# Designing a minibinder for a phage tail terminator

The target is the tail terminator from unclassified Caudoviricetes, possibly a single domain of it.

Target sequence: MGMYTEFFFRAELKEDAPTEIVNFLNQWFNGEHVQLQIPDHEFFTKDRWEALLAGGSAYFPGVPRSSFQKEYRTWEIGIHSNLKNYGQEIDYFLDWIEPYVRGYKGKFLGYSLYEESEQPHLYWKRT

Starting binder: MRRRLSREEWELAVEALEIQDRYYSGKLSARERRRILRELARLASKLVSRNPRFFARLIRRSPPGVSAQDAMAIVLAYARQLYRRSRRR

Predicted starting complex, target first:
């Protein structure tokens, strides 16, 4: 039962993303205690939701590459993690974050690579 | 598996992934990020020129507006899966 899924995600937040979302992402990604209001979404009901940022790639040297930073006037999210995705955490994360992501329908958001899969799963912005 | 990357293509793919991850690492100036995007575009062009049929099929399956950087990331995802599968045999 130790099959891992690599997750690669990158996106910019819309300029009008709610302040509470930006504050939560900043606290979560930067290793500080998430003290206050965890967003009201099914993603955060998953026991291992925090593991979305866990680990590094087996095929890419170095440490995990998760970042949340402001570039000019926009916040950018970067994730390259390796997790056990048994609670469909990746899909729930994408359902949660997509309304706040900048871009047109069809923008490439990232991919996942389940250890047993023949092909990667590709994620496209749906709205 | 049915299609394998050459050693050179694999090395380019690993280089591109490492550079792309630096783009999102959170410690780069705007000038450095632009420089990285130019380098990713150069690497993507090399991969496309060495495998034009593969990339043409991949782009046709993608929604309109797939950037060279995105195409590179998609190719690298397939390369990683091929590598993982080859190690299990």
């Amino acid at each position: 039962m130790g099959m891992y899924t690599e997750f690669f995600f990158r996106a910019e937040l819309k300029e009008d993303a709610p302040t509470e979302i930006v504050n939560f992402l900043n606290q979560w990604f930067n290793g500080e205690h998430v003290q206050l209001q965890i967003p009201d979404h099914e993603f955060f009901t998953k026991d291992r939701w925090e593991a979305l940022l866990a680990g590094g790639s087996a095929y890419f040297p170095g440490v995990p590459r998760s970042s949340f930073q402001k570039e000019y006037r926009t916040w950018e999210i970067g994730i390259h993690s390796n997790l056990k995705n048994y609670g469909q955490e990746i899909d729930y994360f994408l359902d949660w974050i997509e309304p706040y992501v900048r871009g047109y329908k069809g923008k490439f958001l990232g991919y996942s690579l389940y250890e047993e899969s023949e092909q990667p799963h590709l994620y496209w912005k749906r709205t | 598996m049915r299609r394998r990357l050459s050693r050179e293509e694999w090395e380019l793919a690993v280089e591109a992934l490492e550079i792309q991850d630096r783009y999102y690492s959170g410690k780069l100036s705007a000038r450095e990020r632009r420089r990285i995007l130019r380098e990713l575009a150069r690497l993507a062009s090399k991969l496309v020129s060495r495998n034009p049929r593969f990339f043409a099929r991949l782009i046709r399956r993608s929604p309109p507006g797939v950037s060279a950087q995105d195409a590179m990331a998609i190719v690298l995802a397939y390369a990683r899966q091929l590598y993982r599968r080859s190690r299990r045999r």

All structures and binding effects here are computed, not measured.

## Step 1: A77P

True or false: A77P would boost the binder's affinity for the target.

Prediction: False; affinity goes down. The binder's Ala77, in helix 4, rests against target Tyr111 and Pro120. Proline lacks the backbone NH that a helix needs and probably distorts this one, and the variant cannot be placed reliably. The starting binder remains the template, the best design so far, on which each step builds.

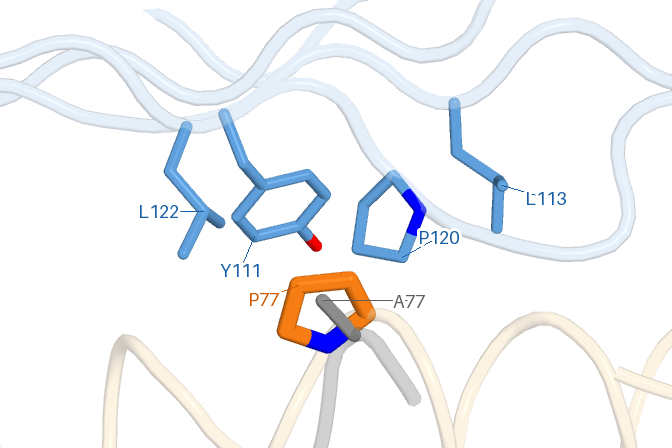
A77P near target Tyr111 and Pro120, with the old side chain gray, the new one orange and target residues blue. Here and below, any dashes link polar atoms that lie close in one sampled model; a bond that most other predictions lack is treated as absent in the text.

## Step 2: Y83N

What's the verdict on Y83N?

Prediction: Unfavourable, with weaker binding. The binder's Tyr83, in helix 4, has no consistent target contact, so contacts do not explain why the variant's pose becomes uncertain. Asparagine's poor helix-forming tendency may contribute.

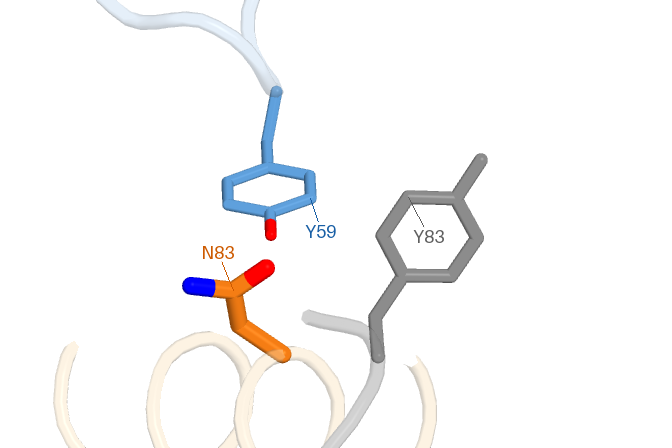
Y83N, laid onto the template's pose, near target Tyr59.

## Step 3: Q20R+Y83W

Should we worry that Q20R+Y83W might wreck binding?

Prediction: Yes, binding is expected to worsen. The binder's Gln20, in helix 1, only grazes target Phe8, and its Tyr83 has no regular partner. Both replacements are bulkier and may be hard to accommodate, but no dependable pose emerges to implicate either.

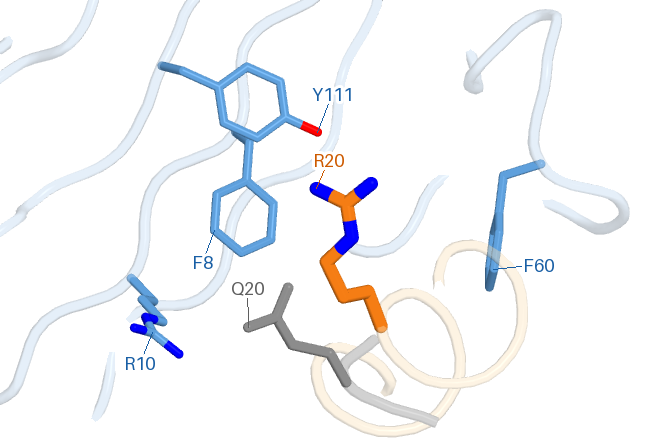
Q20R, laid onto the template's pose, near target Phe8, Arg10 and Tyr111.

## Step 4: Y24H+R80F

True or false: Y24H+R80F would raise affinity.

Prediction: False; affinity falls sharply. In the template, Tyr24 of helix 1 lies against target Arg10, and Arg80 of helix 4 against target Leu113. Histidine offers a smaller ring and phenylalanine removes a charge. The variant finds no clear binding position, and either change could be responsible.

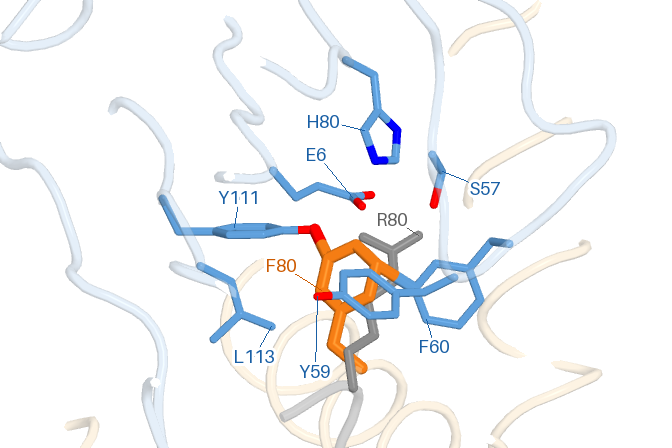
R80F near target Glu6, Tyr59 and Leu113.

## Step 5: L17F

How does L17F fare?

Prediction: Favourably; binding improves. The binder's Leu17, in helix 1, makes no lasting target contact, whereas phenylalanine reaches target Phe60, suggesting that the larger ring suits this aromatic patch. The binder's Asp21 also shifts its packing from target Arg65 to His80, and its Arg84 gains a salt bridge to target Glu115. This variant becomes the template.

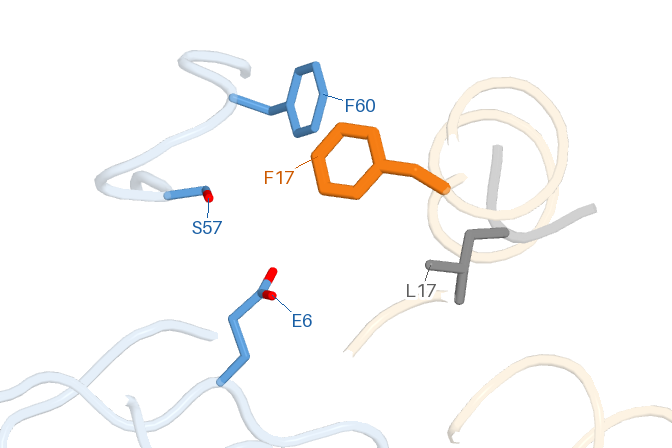
L17F near target Phe60, with the old binder laid onto the new pose.

## Step 6: R22K+Y78K

Is there reason to fear that R22K+Y78K will harm binding?

Prediction: Yes, binding becomes much weaker, with no trustworthy pose. The binder's Arg22, in helix 1, has no steady partner, while its Tyr78, in helix 4, covers target Gln119 and Pro120. Losing a ring that fits against proline is a plausible cause, although neither substitution is tested alone.

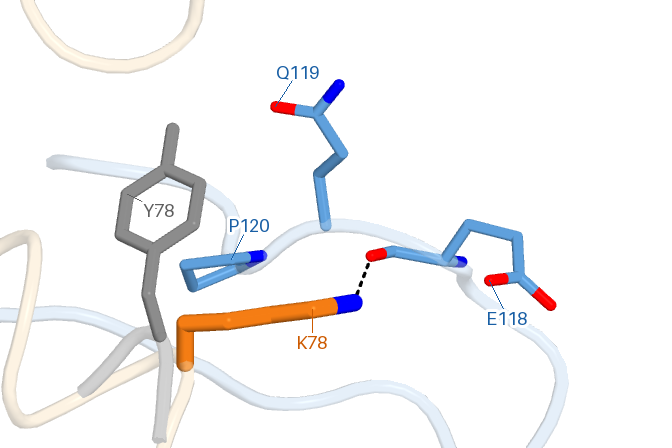
Y78K near target Glu118, Gln119 and Pro120.

## Step 7: P64M

True or false: P64M would strengthen binding.

Prediction: False; affinity drops steeply, and the binder's placement becomes unclear. Its Pro64 has no sustained target contact, but sits in the loop whose Ser62, Pro63 and Val66 meet target Trp124. Proline's rigidity may hold that loop in shape.

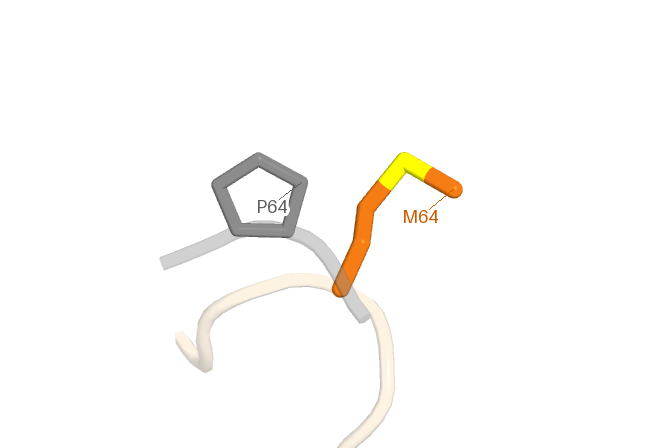
P64M, with no target residue close enough to be drawn.

## Step 8: Y24W+R84S

What's the verdict on Y24W+R84S?

Prediction: Unfavourable; binding weakens. In this template, Tyr24 nestles against target Phe8, Phe9, Arg10 and Tyr111, and forms a backbone hydrogen bond with Ile79. Tryptophan keeps most of this, trading Tyr111 for Phe108 and Gly110.

The binder's Arg84, in helix 4, forms salt bridges with target Glu6 and Glu115, touches Tyr59 and Leu113, and hydrogen-bonds to the Leu113 backbone. Short, neutral serine merely brushes Tyr59, and the binder's Arg80 loses a hydrogen bond to target His80. These losses may explain the decline, but tryptophan could contribute too.

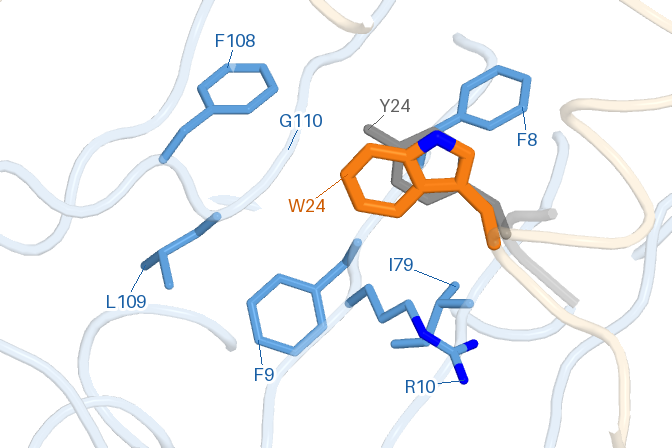
Y24W near target Phe8, Phe9, Arg10 and Phe108.

## Step 9: Y83S

Should we be concerned that Y83S could spoil binding?

Prediction: Yes, binding is expected to suffer badly. The binder's Tyr83 now leans on target Phe60. Serine has no ring to offer, and the pose is no longer well defined. Together with step 2, this suggests that small polar residues are poor replacements here.

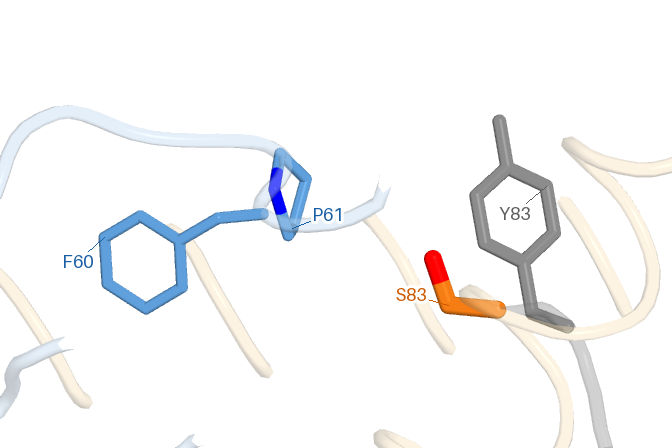
Y83S near target Phe60 and Pro61.

## Step 10: V66L+R80Y

True or false: V66L+R80Y would boost affinity.

Prediction: True, affinity rises greatly. In the binder's loop, Leu66 keeps valine's contact with target Trp124. Binder Arg80 has a salt bridge to target Glu6, a hydrogen bond to His80 and contacts with Phe8 and Leu113. Tyrosine gives up both polar links, but hydrogen-bonds to Glu6 and fits against Glu6, Phe8, Tyr59 and Leu113.

Elsewhere, binder Gln20, Asp21 and Asp70 gain contacts with target Tyr111, Arg65 and Lys107, respectively, while binder Gln81 and Arg84 lose some of theirs. A ring with a hydroxyl seems suited to a hydrophobic patch bordered by an acid, though neither this step nor step 4 isolates position 80. Both substitutions join the template.

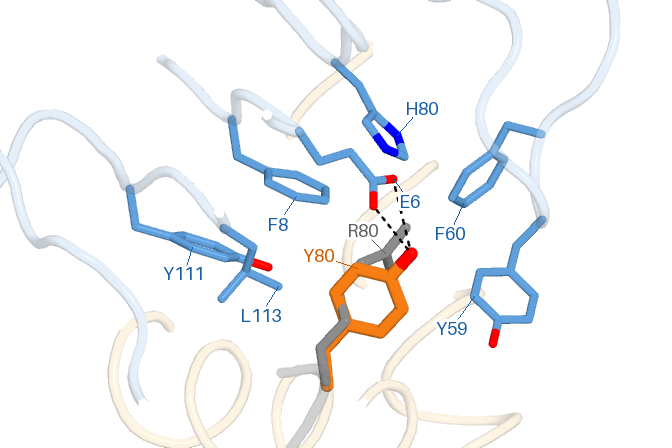
R80Y near target Glu6, Phe8, Tyr59 and Leu113.

## Step 11: Y24G+I74V

How does Y24G+I74V turn out?

Prediction: Very unfavourably, with far weaker binding and no settled pose. Glycine removes the binder's Tyr24 ring from the target surface around Phe8 and Arg10. Valine shortens its Ile74, in helix 4, which touches target Phe108 and Trp124. Reduced packing at either site could be to blame.

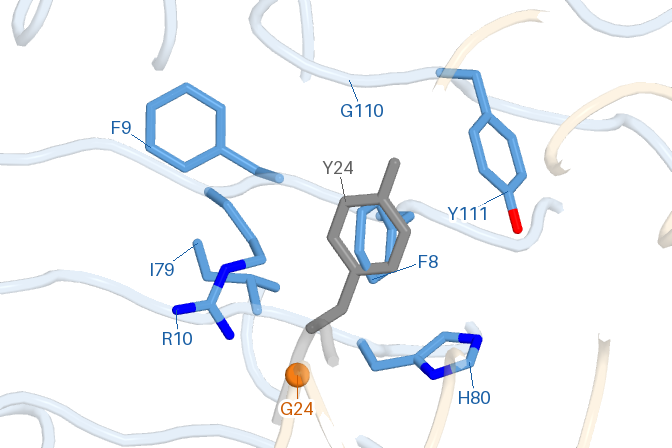
Y24G near target Phe8, Phe9, Arg10 and Tyr111.

## Step 12: V14I

Is V14I a threat to binding?

Prediction: Yes, binding worsens. Neither valine nor isoleucine at this position in the binder's helix 1 touches the target consistently, so the contacts leave the decline unexplained.

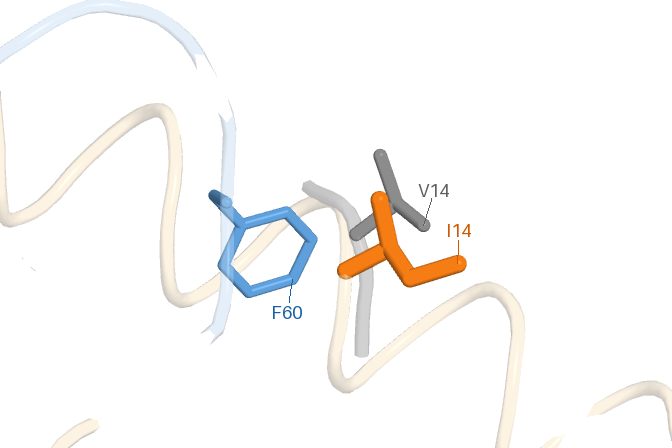
V14I near target Phe60.

## Step 13: E18A

True or false: E18A would increase affinity.

Prediction: False; affinity decreases. The substitution removes a negative charge from the binder's helix 1, but neither side chain has a stable target partner. Any effect is presumably indirect.

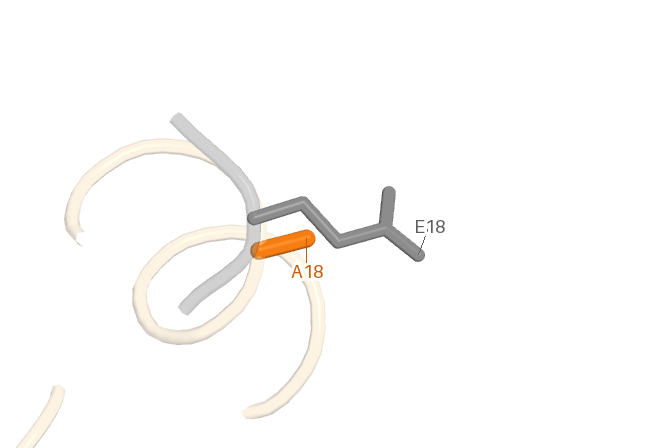
E18A, with no target residue near enough to be shown.

## Step 14: R84Q+R87Q

What's the verdict on R84Q+R87Q?

Prediction: Strongly unfavourable, with much weaker binding and an uncertain pose. Both arginines in the binder's helix 4 lie against target Tyr59, and Arg84 also touches Leu113 and pairs with Glu6. Shorter, uncharged glutamine cannot form that salt bridge. This fits step 8, though Arg84 is never changed alone.

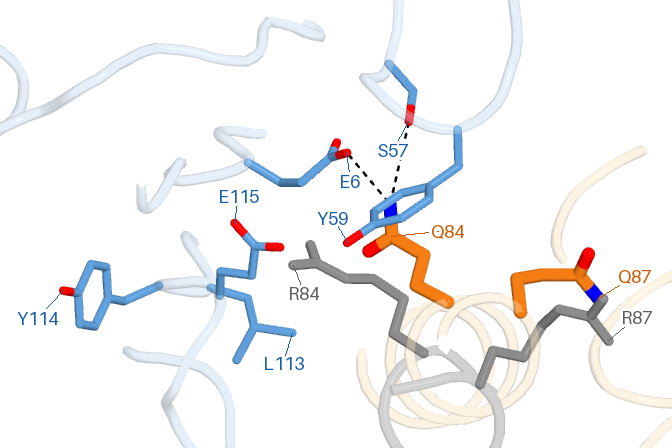
R84Q+R87Q near target Glu6, Tyr59 and Leu113.

## Step 15: Y24F+A77L

Should we worry about what Y24F+A77L does to binding?

Prediction: Yes, binding deteriorates severely, and no convincing pose remains. Phenylalanine keeps the binder's Tyr24 ring but drops its hydroxyl. Leucine adds bulk where the binder's Ala77 meets target Tyr111 and Pro120. Crowding there is plausible, but the two effects cannot be separated.

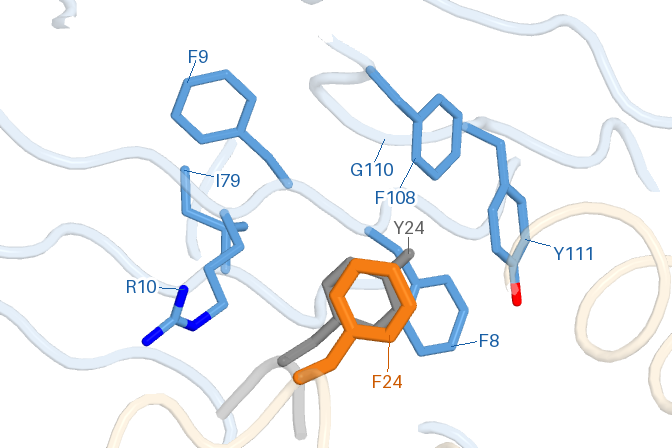
Y24F near target Phe8, Phe9, Arg10 and Tyr111.

## Step 16: Y23K+Y24K

True or false: Y23K+Y24K would tighten binding.

Prediction: False; affinity plunges, and the variant cannot be positioned with confidence. Both tyrosines in the binder's helix 1 rest on target Arg10, and Tyr23 also hydrogen-bonds to it through its backbone. Lysines remove both rings and add positive charge that Arg10 probably repels.

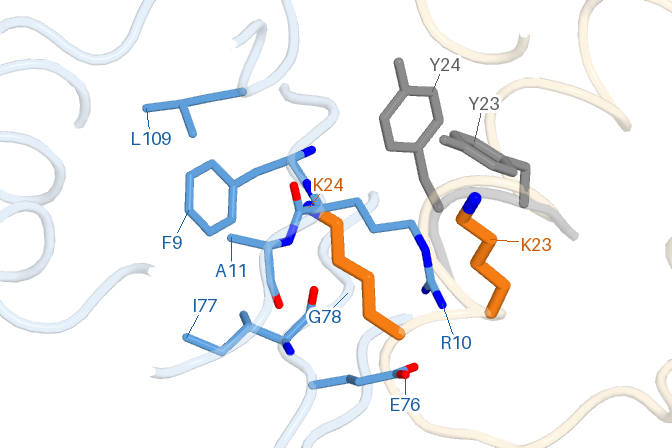
Y23K+Y24K, laid onto the template's pose, near target Phe9, Arg10 and Glu76.

## Step 17: F54Y

How does F54Y fare?

Prediction: Unfavourably; binding weakens. Position 54, in the binder's helix 3, has no regular target contact with either ring. Binder Asp70 gains a hydrogen bond to the target's Phe108 backbone, while the backbone of binder Gly65 loses one to target Tyr104. The added hydroxyl may nudge the binder's fold, but the cause is unclear.

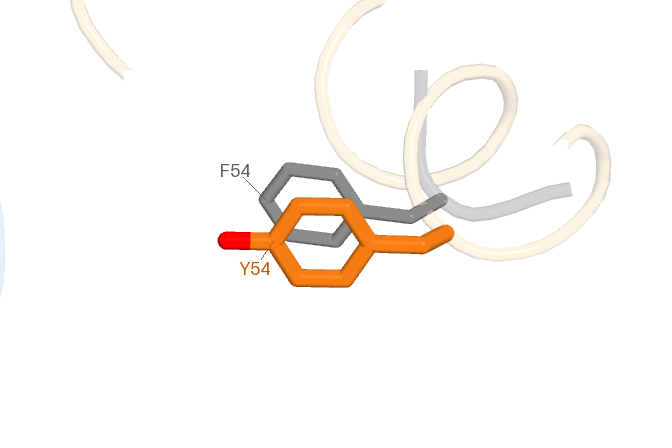
F54Y, with no target residue within drawing range.

## The resulting design

The best design is the template from step 10, carrying L17F+V66L+R80Y. It has a confidently modelled interface and is predicted to bind far better than the starting binder.

Final binder: MRRRLSREEWELAVEAFEIQDRYYSGKLSARERRRILRELARLASKLVSRNPRFFARLIRRSPPGLSAQDAMAIVLAYAYQLYRRSRRR

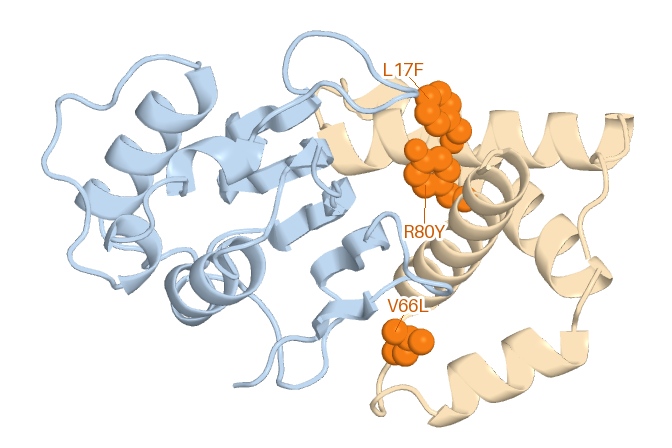
The whole final complex, with the target pale blue, the binder pale orange and side chains that differ from the start as orange spheres.

## What this target wants

The predictions favour aromatic binder residues along the target's strands and adjoining loops: Phe17 and Tyr83 at the target's Tyr59 and Phe60 patch, Tyr23 and Tyr24 at its Arg10, Tyr78 at its Pro120, and Tyr80 among its Glu6, Phe8 and Leu113. The binder's hydrophobic Leu66 and Ile74 cover target Trp124, while small Ala77 fits beside target Tyr111.

Complementary charges complete the modelled interface. Binder Asp21 and Asp70 pair with target Arg65 and Lys107, and binder Arg33, Arg84 and Arg85 with target Glu76, Glu6 and Glu118, respectively.

The predictions argue against proline at binder position 77, small polar residues at 83 and replacing Pro64 with methionine. Paired substitutions also caution, less conclusively, against altering Tyr24, losing the Tyr78 ring, enlarging Ala77 or neutralizing Arg84. Even positions without steady target contact, such as 14, 18 and 54, are best left as they are on this evidence.